# Side-chain replacements in a minibinder against an HPr family protein

The starting design is a 67-residue minibinder that rests its second and third helices, and the loop between them, on a mostly helical face of its target, the HPr family phosphocarrier protein from Candidatus Egerieicola.

Target: MHRYQVLFKDTKDVSDFVNIAMEYSMDMDIVLQRQMVDGKSFLGIASLLSRYRSEPLCLACAEKNPEFERRITRFLAA

Starting design: NPKLDRLLEQGDFPGARQEIFNYMKRLFAQDPENPLSDAEIQEFVDLVGDAIIEFDTRMVRLRAAAS

Predicted structure:
Amino acid sequence: MHRYQVLFKDTKDVSDFVNIAMEYSMDMDIVLQRQMVDGKSFLGIASLLSRYRSEPLCLACAEKNPEFERRITRFLAA
Amino acid sequence: NPKLDRLLEQGDFPGARQEIFNYMKRLFAQDPENPLSDAEIQEFVDLVGDAIIEFDTRMVRLRAAAS
Repeated sequence: MHRYQVLFKDTKDVSDFVNIAMEYSMDMDIVLQRQMVDGKSFLGIASLLSRYRSEPLCLACAEKNPEFERRITRFLAA
Repeated sequence: NPKLDRLLEQGDFPGARQEIFNYMKRLFAQDPENPLSDAEIQEFVDLVGDAIIEFDTRMVRLRAAAS
């Protein structure tokens, strides 16, 4: 598992992220606290934002893909 | 969520909003130490439900066209 901290400011950020993630076949999960949603699910990720706005989320990818990493750079928390 | 996908395929947007509500209720029931009230869930659905419906309708239609 390859893990990243991601931060989404609003549902537009989630939309942009999911559009990128949908281009890759690898399994992805977004994890926060005890909750896990599909990393390619707009509904799932947006639902987490309803309660945990402005908190970094954990993105877990089954594979390491440098192109994917480059494309999601603007969502990565420092 | 296959139920949401079917509702969107059928154009049943009131049903889709209800399923979004039901999904959120199930999601936050997994963590009973941090519940959302029905009112809080409805507020979220009112705020962003249309954006979810628009996005997921597009995804459903793209998958159908690809098959």

The binder's Ile20, Tyr23 and Ile52 gather around target Leu43, while its Phe55 lies against target Phe42. The connecting loop makes backbone hydrogen bonds to target Arg51.

All structures and changes in binding described here are computed predictions, not measurements. Each variant is compared with the baseline, the best design so far.

## I52P

Q: What does proline do in place of binder Ile52, in helix 3?

A: I52P makes predicted binding far weaker. Isoleucine touches target Phe42 and Leu43, whereas the variant has no reliable placement. Proline probably disrupts the helix as well as removing hydrophobic contact.

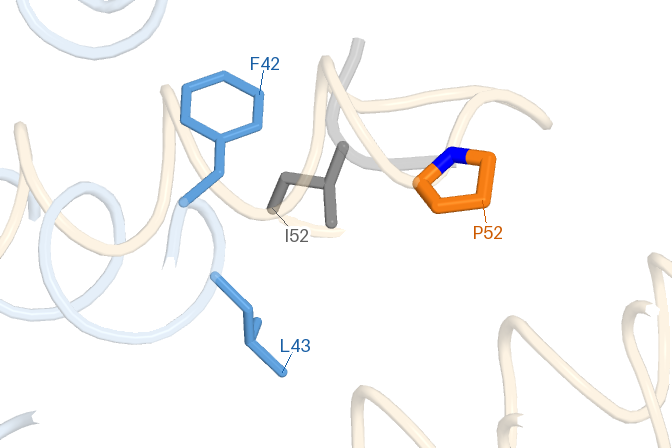
I52P overlaid on the baseline pose, with the old side chain gray, the new one orange, and target Phe42 and Leu43 blue. These views use one predicted model apiece and draw its polar contacts as dashes; the discussion ignores those that don't recur across predictions.

## I20G

Q: How does glycine fare at binder position 20, in helix 2?

A: Predicted binding is much weaker with I20G. The side chain that meets target Leu43 is gone, and no dependable complex emerges. Glycine may both leave a gap and loosen the helix.

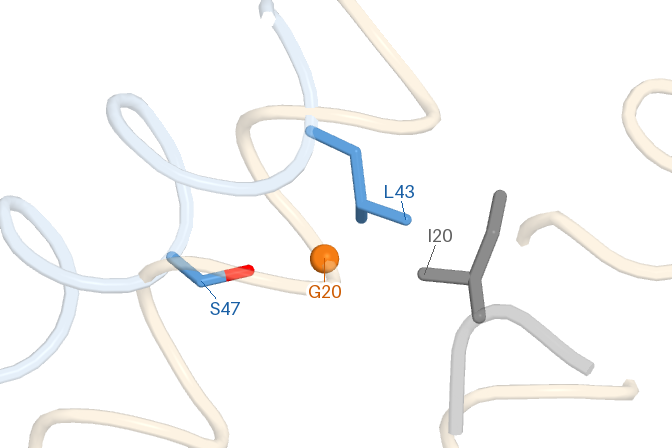
I20G overlaid on the baseline pose, near target Leu43 and Ser47.

## I20D

Q: What about aspartate at the same position?

A: I20D also gives far weaker predicted binding, and the binder's position becomes uncertain. A likely reason is the cost of burying a charge beside the target's nonpolar Leu43.

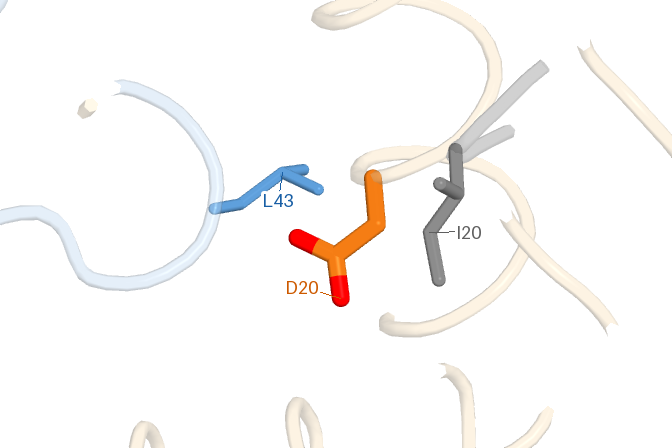
I20D beside target Leu43.

## I20L

Q: What happens when binder Ile20 becomes leucine?

A: With I20L, predicted binding is far stronger, and this becomes the baseline. Leucine only grazes target Leu43, so its own contact does not explain the gain.

The interface shifts elsewhere: binder Met24, Phe44 and Val48 pick up target Ser47, Arg51 and Ser50, respectively. Binder Phe28 leaves target Ser47, Phe44 leaves target Ala46, and Leu27 loses its backbone hydrogen bond to target Gln35. Leucine may let the helices settle differently while keeping the site hydrophobic.

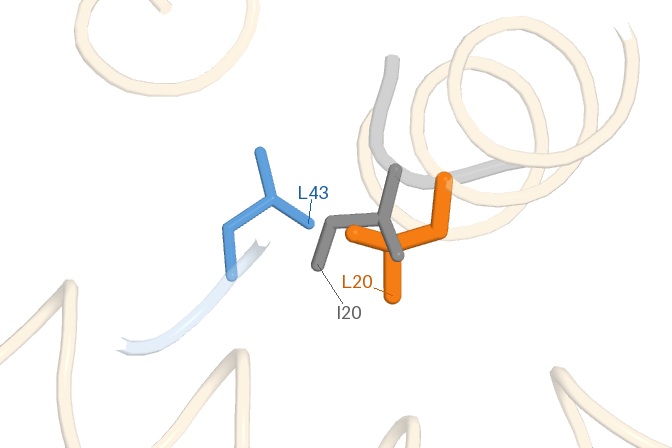
I20L beside target Leu43.

## R58W

Q: What follows from tryptophan in place of binder Arg58, in helix 3?

A: R58W weakens predicted binding greatly. Arginine has no persistent contact with the target, yet the variant cannot be placed reliably. Losing a charged, soluble side chain may affect the binder itself.

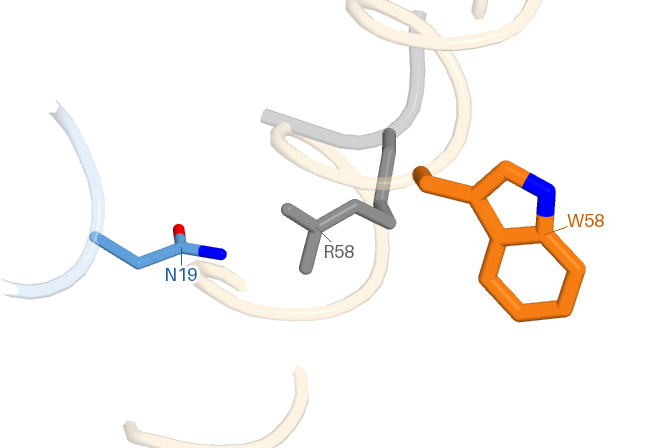
R58W near target Asn19.

## D5R

Q: How does reversing the charge of binder Asp5, in helix 1, play out?

A: Predicted binding is far weaker for D5R, with no well-defined complex. Asp5 has no lasting partner on the target, so direct contacts offer no explanation.

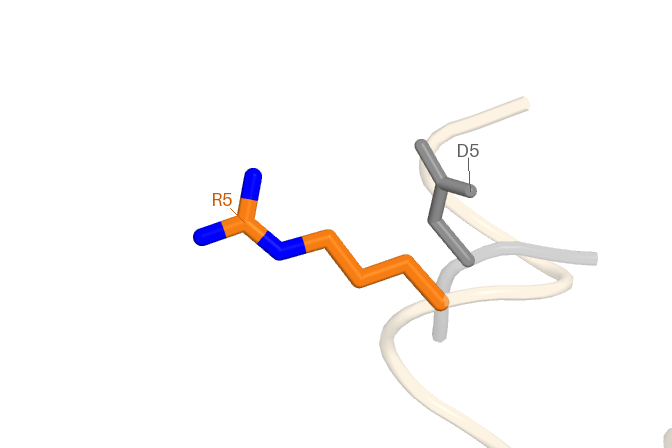
D5R, with no target residue close enough to draw.

## L27A

Q: What does alanine do in place of binder Leu27, in helix 2?

A: L27A leaves predicted binding much weaker. Leucine reaches target Gln35, Val37 and Leu48, and without it the binder's placement is uncertain. Alanine is probably too short to cover this patch.

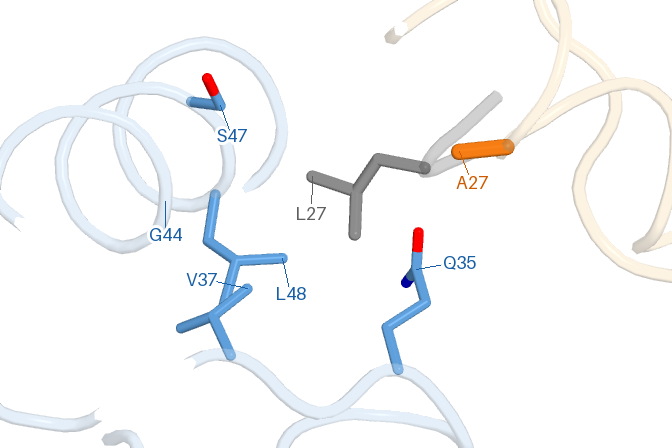
L27A overlaid on the baseline pose, near target Gln35, Val37 and Leu48.

## L36Y

Q: How does tyrosine compare with Leu36 in the binder's loop?

A: Predicted binding is far weaker with L36Y. Tyrosine keeps the contact with target Arg51 and adds a hydrogen bond to it, and binder Leu27 regains its backbone bond to target Gln35. However, binder Asn34 loses its backbone bond to Arg51. The larger ring may disturb a loop arrangement worth more than the added bonds.

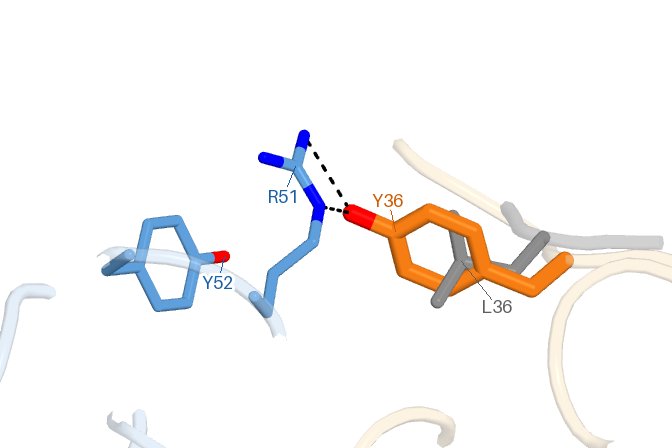
L36Y beside target Arg51 and Tyr52.

## D31E

Q: What if Asp31, in the binder's loop, becomes glutamate?

A: D31E gives much weaker predicted binding. Aspartate only brushes target Gln33, Arg34 and Tyr52, but the variant finds no convincing fit. Since the charge is unchanged, side-chain length or loop shape may be responsible.

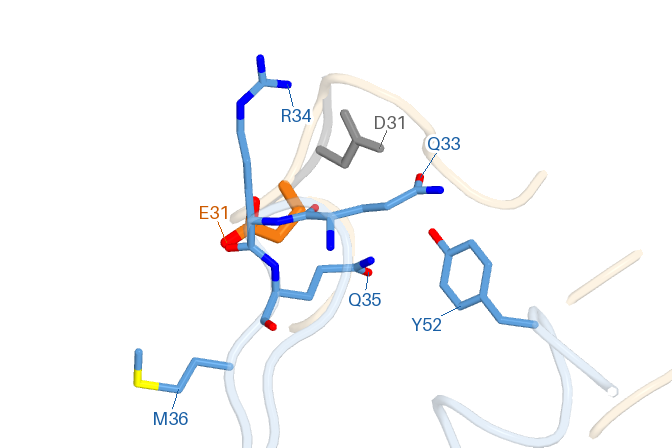
D31E overlaid on the baseline pose, near target Gln33, Arg34 and Tyr52.

## R58Y

Q: How does tyrosine fare at binder position 58?

A: R58Y makes predicted binding far weaker and the complex uncertain. As with tryptophan, there is no stable arginine contact with the target to lose. Both results suggest that the site suits a flexible, charged residue better than an aromatic one.

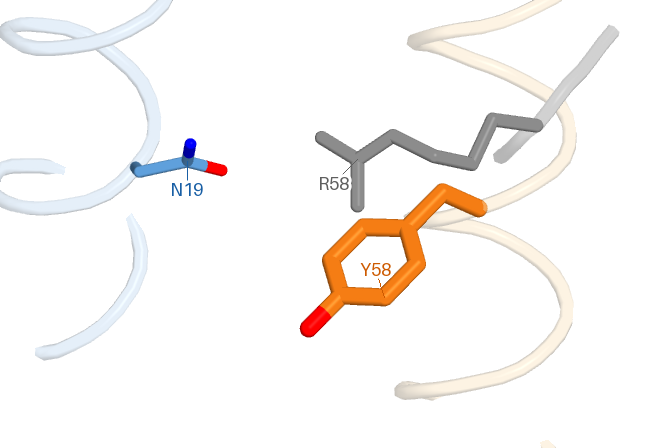
R58Y near target Asn19.

## F55L

Q: What is the effect of leucine in place of binder Phe55, in helix 3?

A: Predicted binding weakens sharply with F55L. The ring spans target Ser15, Val18 and Phe42, while the leucine variant has no trustworthy placement. This surface seems to need the ring's breadth as well as its hydrophobicity.

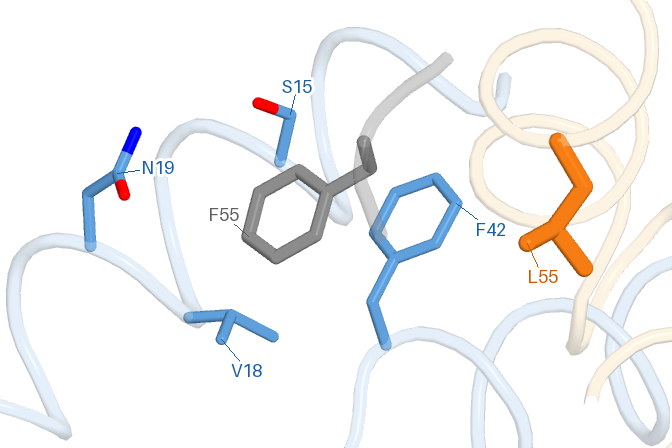
F55L overlaid on the baseline pose, near target Ser15, Val18, Asn19 and Phe42.

## L4F

Q: What happens when binder Leu4, in helix 1, becomes phenylalanine?

A: For L4F, predicted binding is much weaker. Leucine makes only glancing contact with target Leu43, and the variant's position is unresolved. The bulkier ring may crowd the binder's helices or the interface edge.

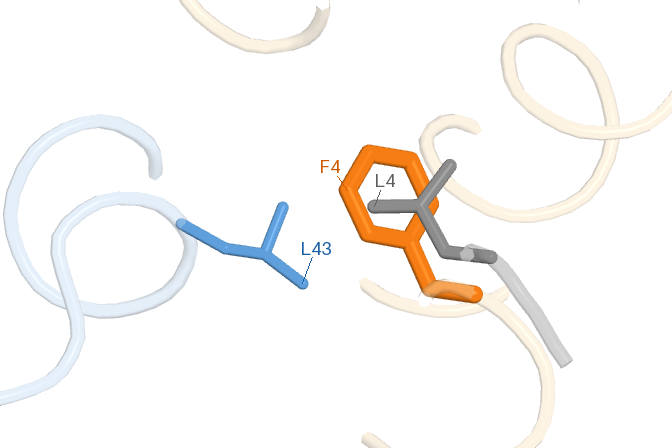
L4F near target Leu43.

## F44N

Q: What does asparagine do in place of binder Phe44, in helix 3?

A: F44N makes predicted binding stronger and joins I20L in the baseline. Like the ring, asparagine lies against target Ser50 and Arg51, but it also hydrogen-bonds to Ser50 and to the backbone of Arg51. An amide plausibly suits these polar groups better.

Binder Asp31 also gains contact with target Gln35 and a hydrogen bond to target Tyr52, while binder Phe28 trades target Gln35 for Ser47.

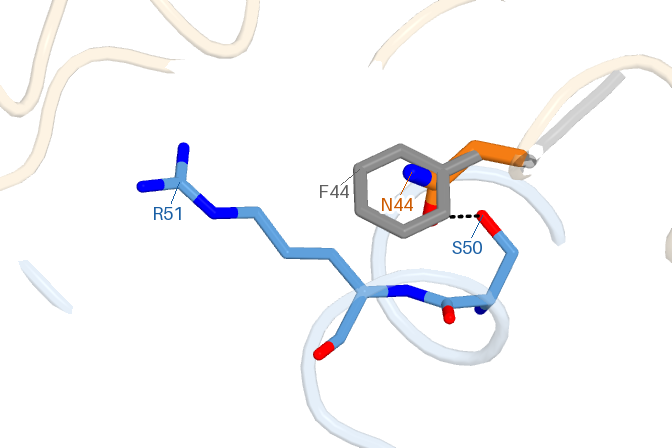
F44N beside target Ser50 and Arg51.

## L20I

Q: With Asn44 in place, what comes of returning binder position 20 to isoleucine?

A: Predicted binding is stronger with L20I, so the baseline now carries Ile20 and Asn44. Isoleucine sits against target Leu43, which leucine only skims. The earlier preference is reversed, suggesting that the best shape here depends on the residue at binder position 44.

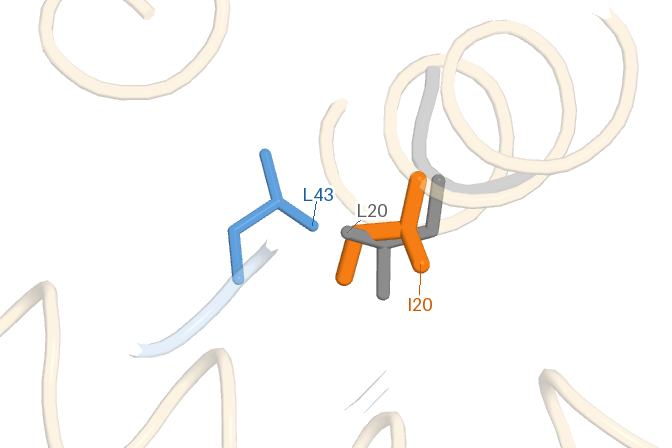
L20I beside target Leu43.

## I52T

Q: How does threonine compare with binder Ile52?

A: I52T leaves predicted binding about the same and is not kept. Threonine retains target Phe42 and Leu43 but loses Ala46. Binder Glu33 gains a salt bridge to target Arg34, and binder Leu47 meets target Ser50. Meanwhile, binder Asp31 loses its salt bridge to target Arg51 and hydrogen bond to target Tyr52. These changes may cancel, and threonine, unlike proline, probably preserves the helix.

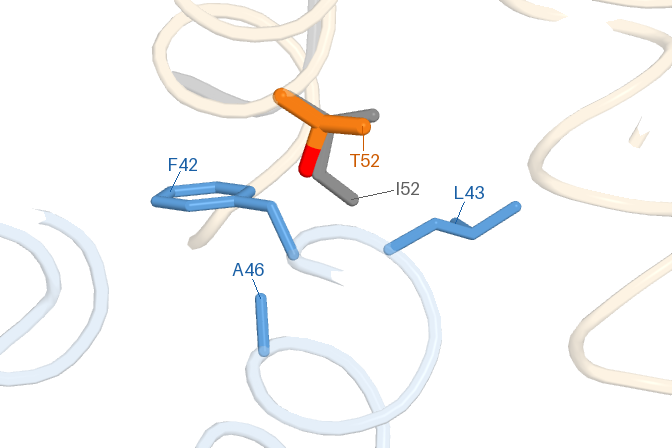
I52T beside target Phe42, Leu43 and Ala46.

## Y23S

Q: What if binder Tyr23, in helix 2, becomes serine?

A: Predicted binding is essentially unchanged by Y23S, and the baseline keeps tyrosine. Serine still touches target Leu43 but not Gly44, and binder Asp31 loses its salt bridge to target Arg51. The ring appears to add little here.

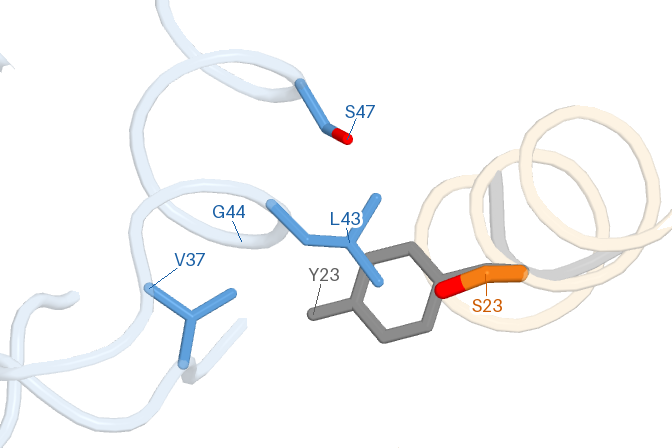
Y23S near target Val37, Leu43, Gly44 and Ser47.

## L27H

Q: How does histidine fare at binder position 27?

A: L27H gives weaker predicted binding. Of leucine's target partners, histidine keeps Val37 and loses Gln35 and Leu48. Binder Asn44 also loses its packing against target Arg51. Together with L27A, this suggests that the site needs both reach and nonpolar character.

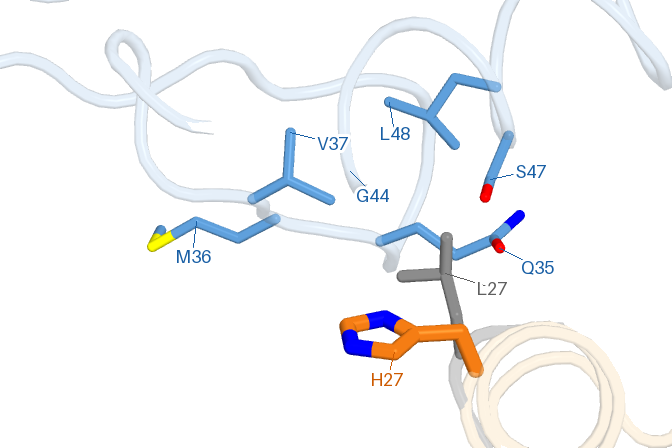
L27H near target Gln35, Val37 and Leu48.

## The final design and what the target wants

The best design overall: NPKLDRLLEQGDFPGARQEIFNYMKRLFAQDPENPLSDAEIQENVDLVGDAIIEFDTRMVRLRAAAS

It differs from the start only by F44N, since position 20 is back to isoleucine. That one replacement makes predicted binding far stronger than at the start, and the interface is modelled with confidence.

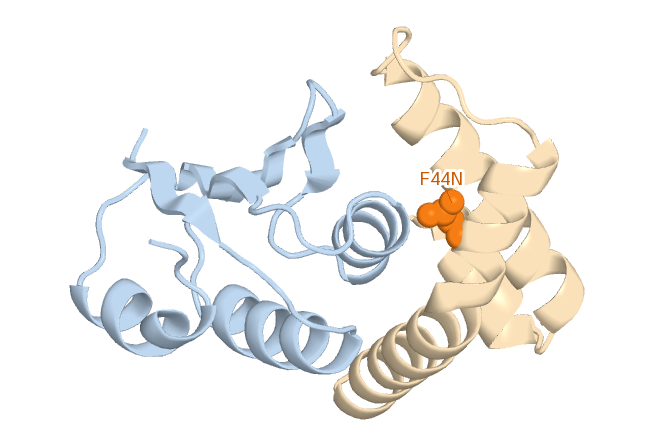
The final complex, with the target pale blue, the binder pale orange and the F44N side chain as orange spheres.

The predictions favor hydrophobic cover for the target's nonpolar surface: binder Ile20 on target Leu43, Leu27 across target Val37 and Leu48, and the aromatic Phe55 against target Val18 and Phe42. At target Ser50 and Arg51, they favor the small, hydrogen-bonding Asn44, alongside a binder loop that keeps Asp31, Asn34 and Leu36. Binder positions 23 and 52 are more forgiving, accepting serine and threonine, respectively, in separate variants.

In the binder, the predictions disfavor proline at 52, glycine or aspartate at 20, alanine or histidine at 27, leucine at 55, and the larger glutamate and tyrosine at loop positions 31 and 36. They also favor keeping Leu4, Asp5 and Arg58, even though these make little or no contact with the target.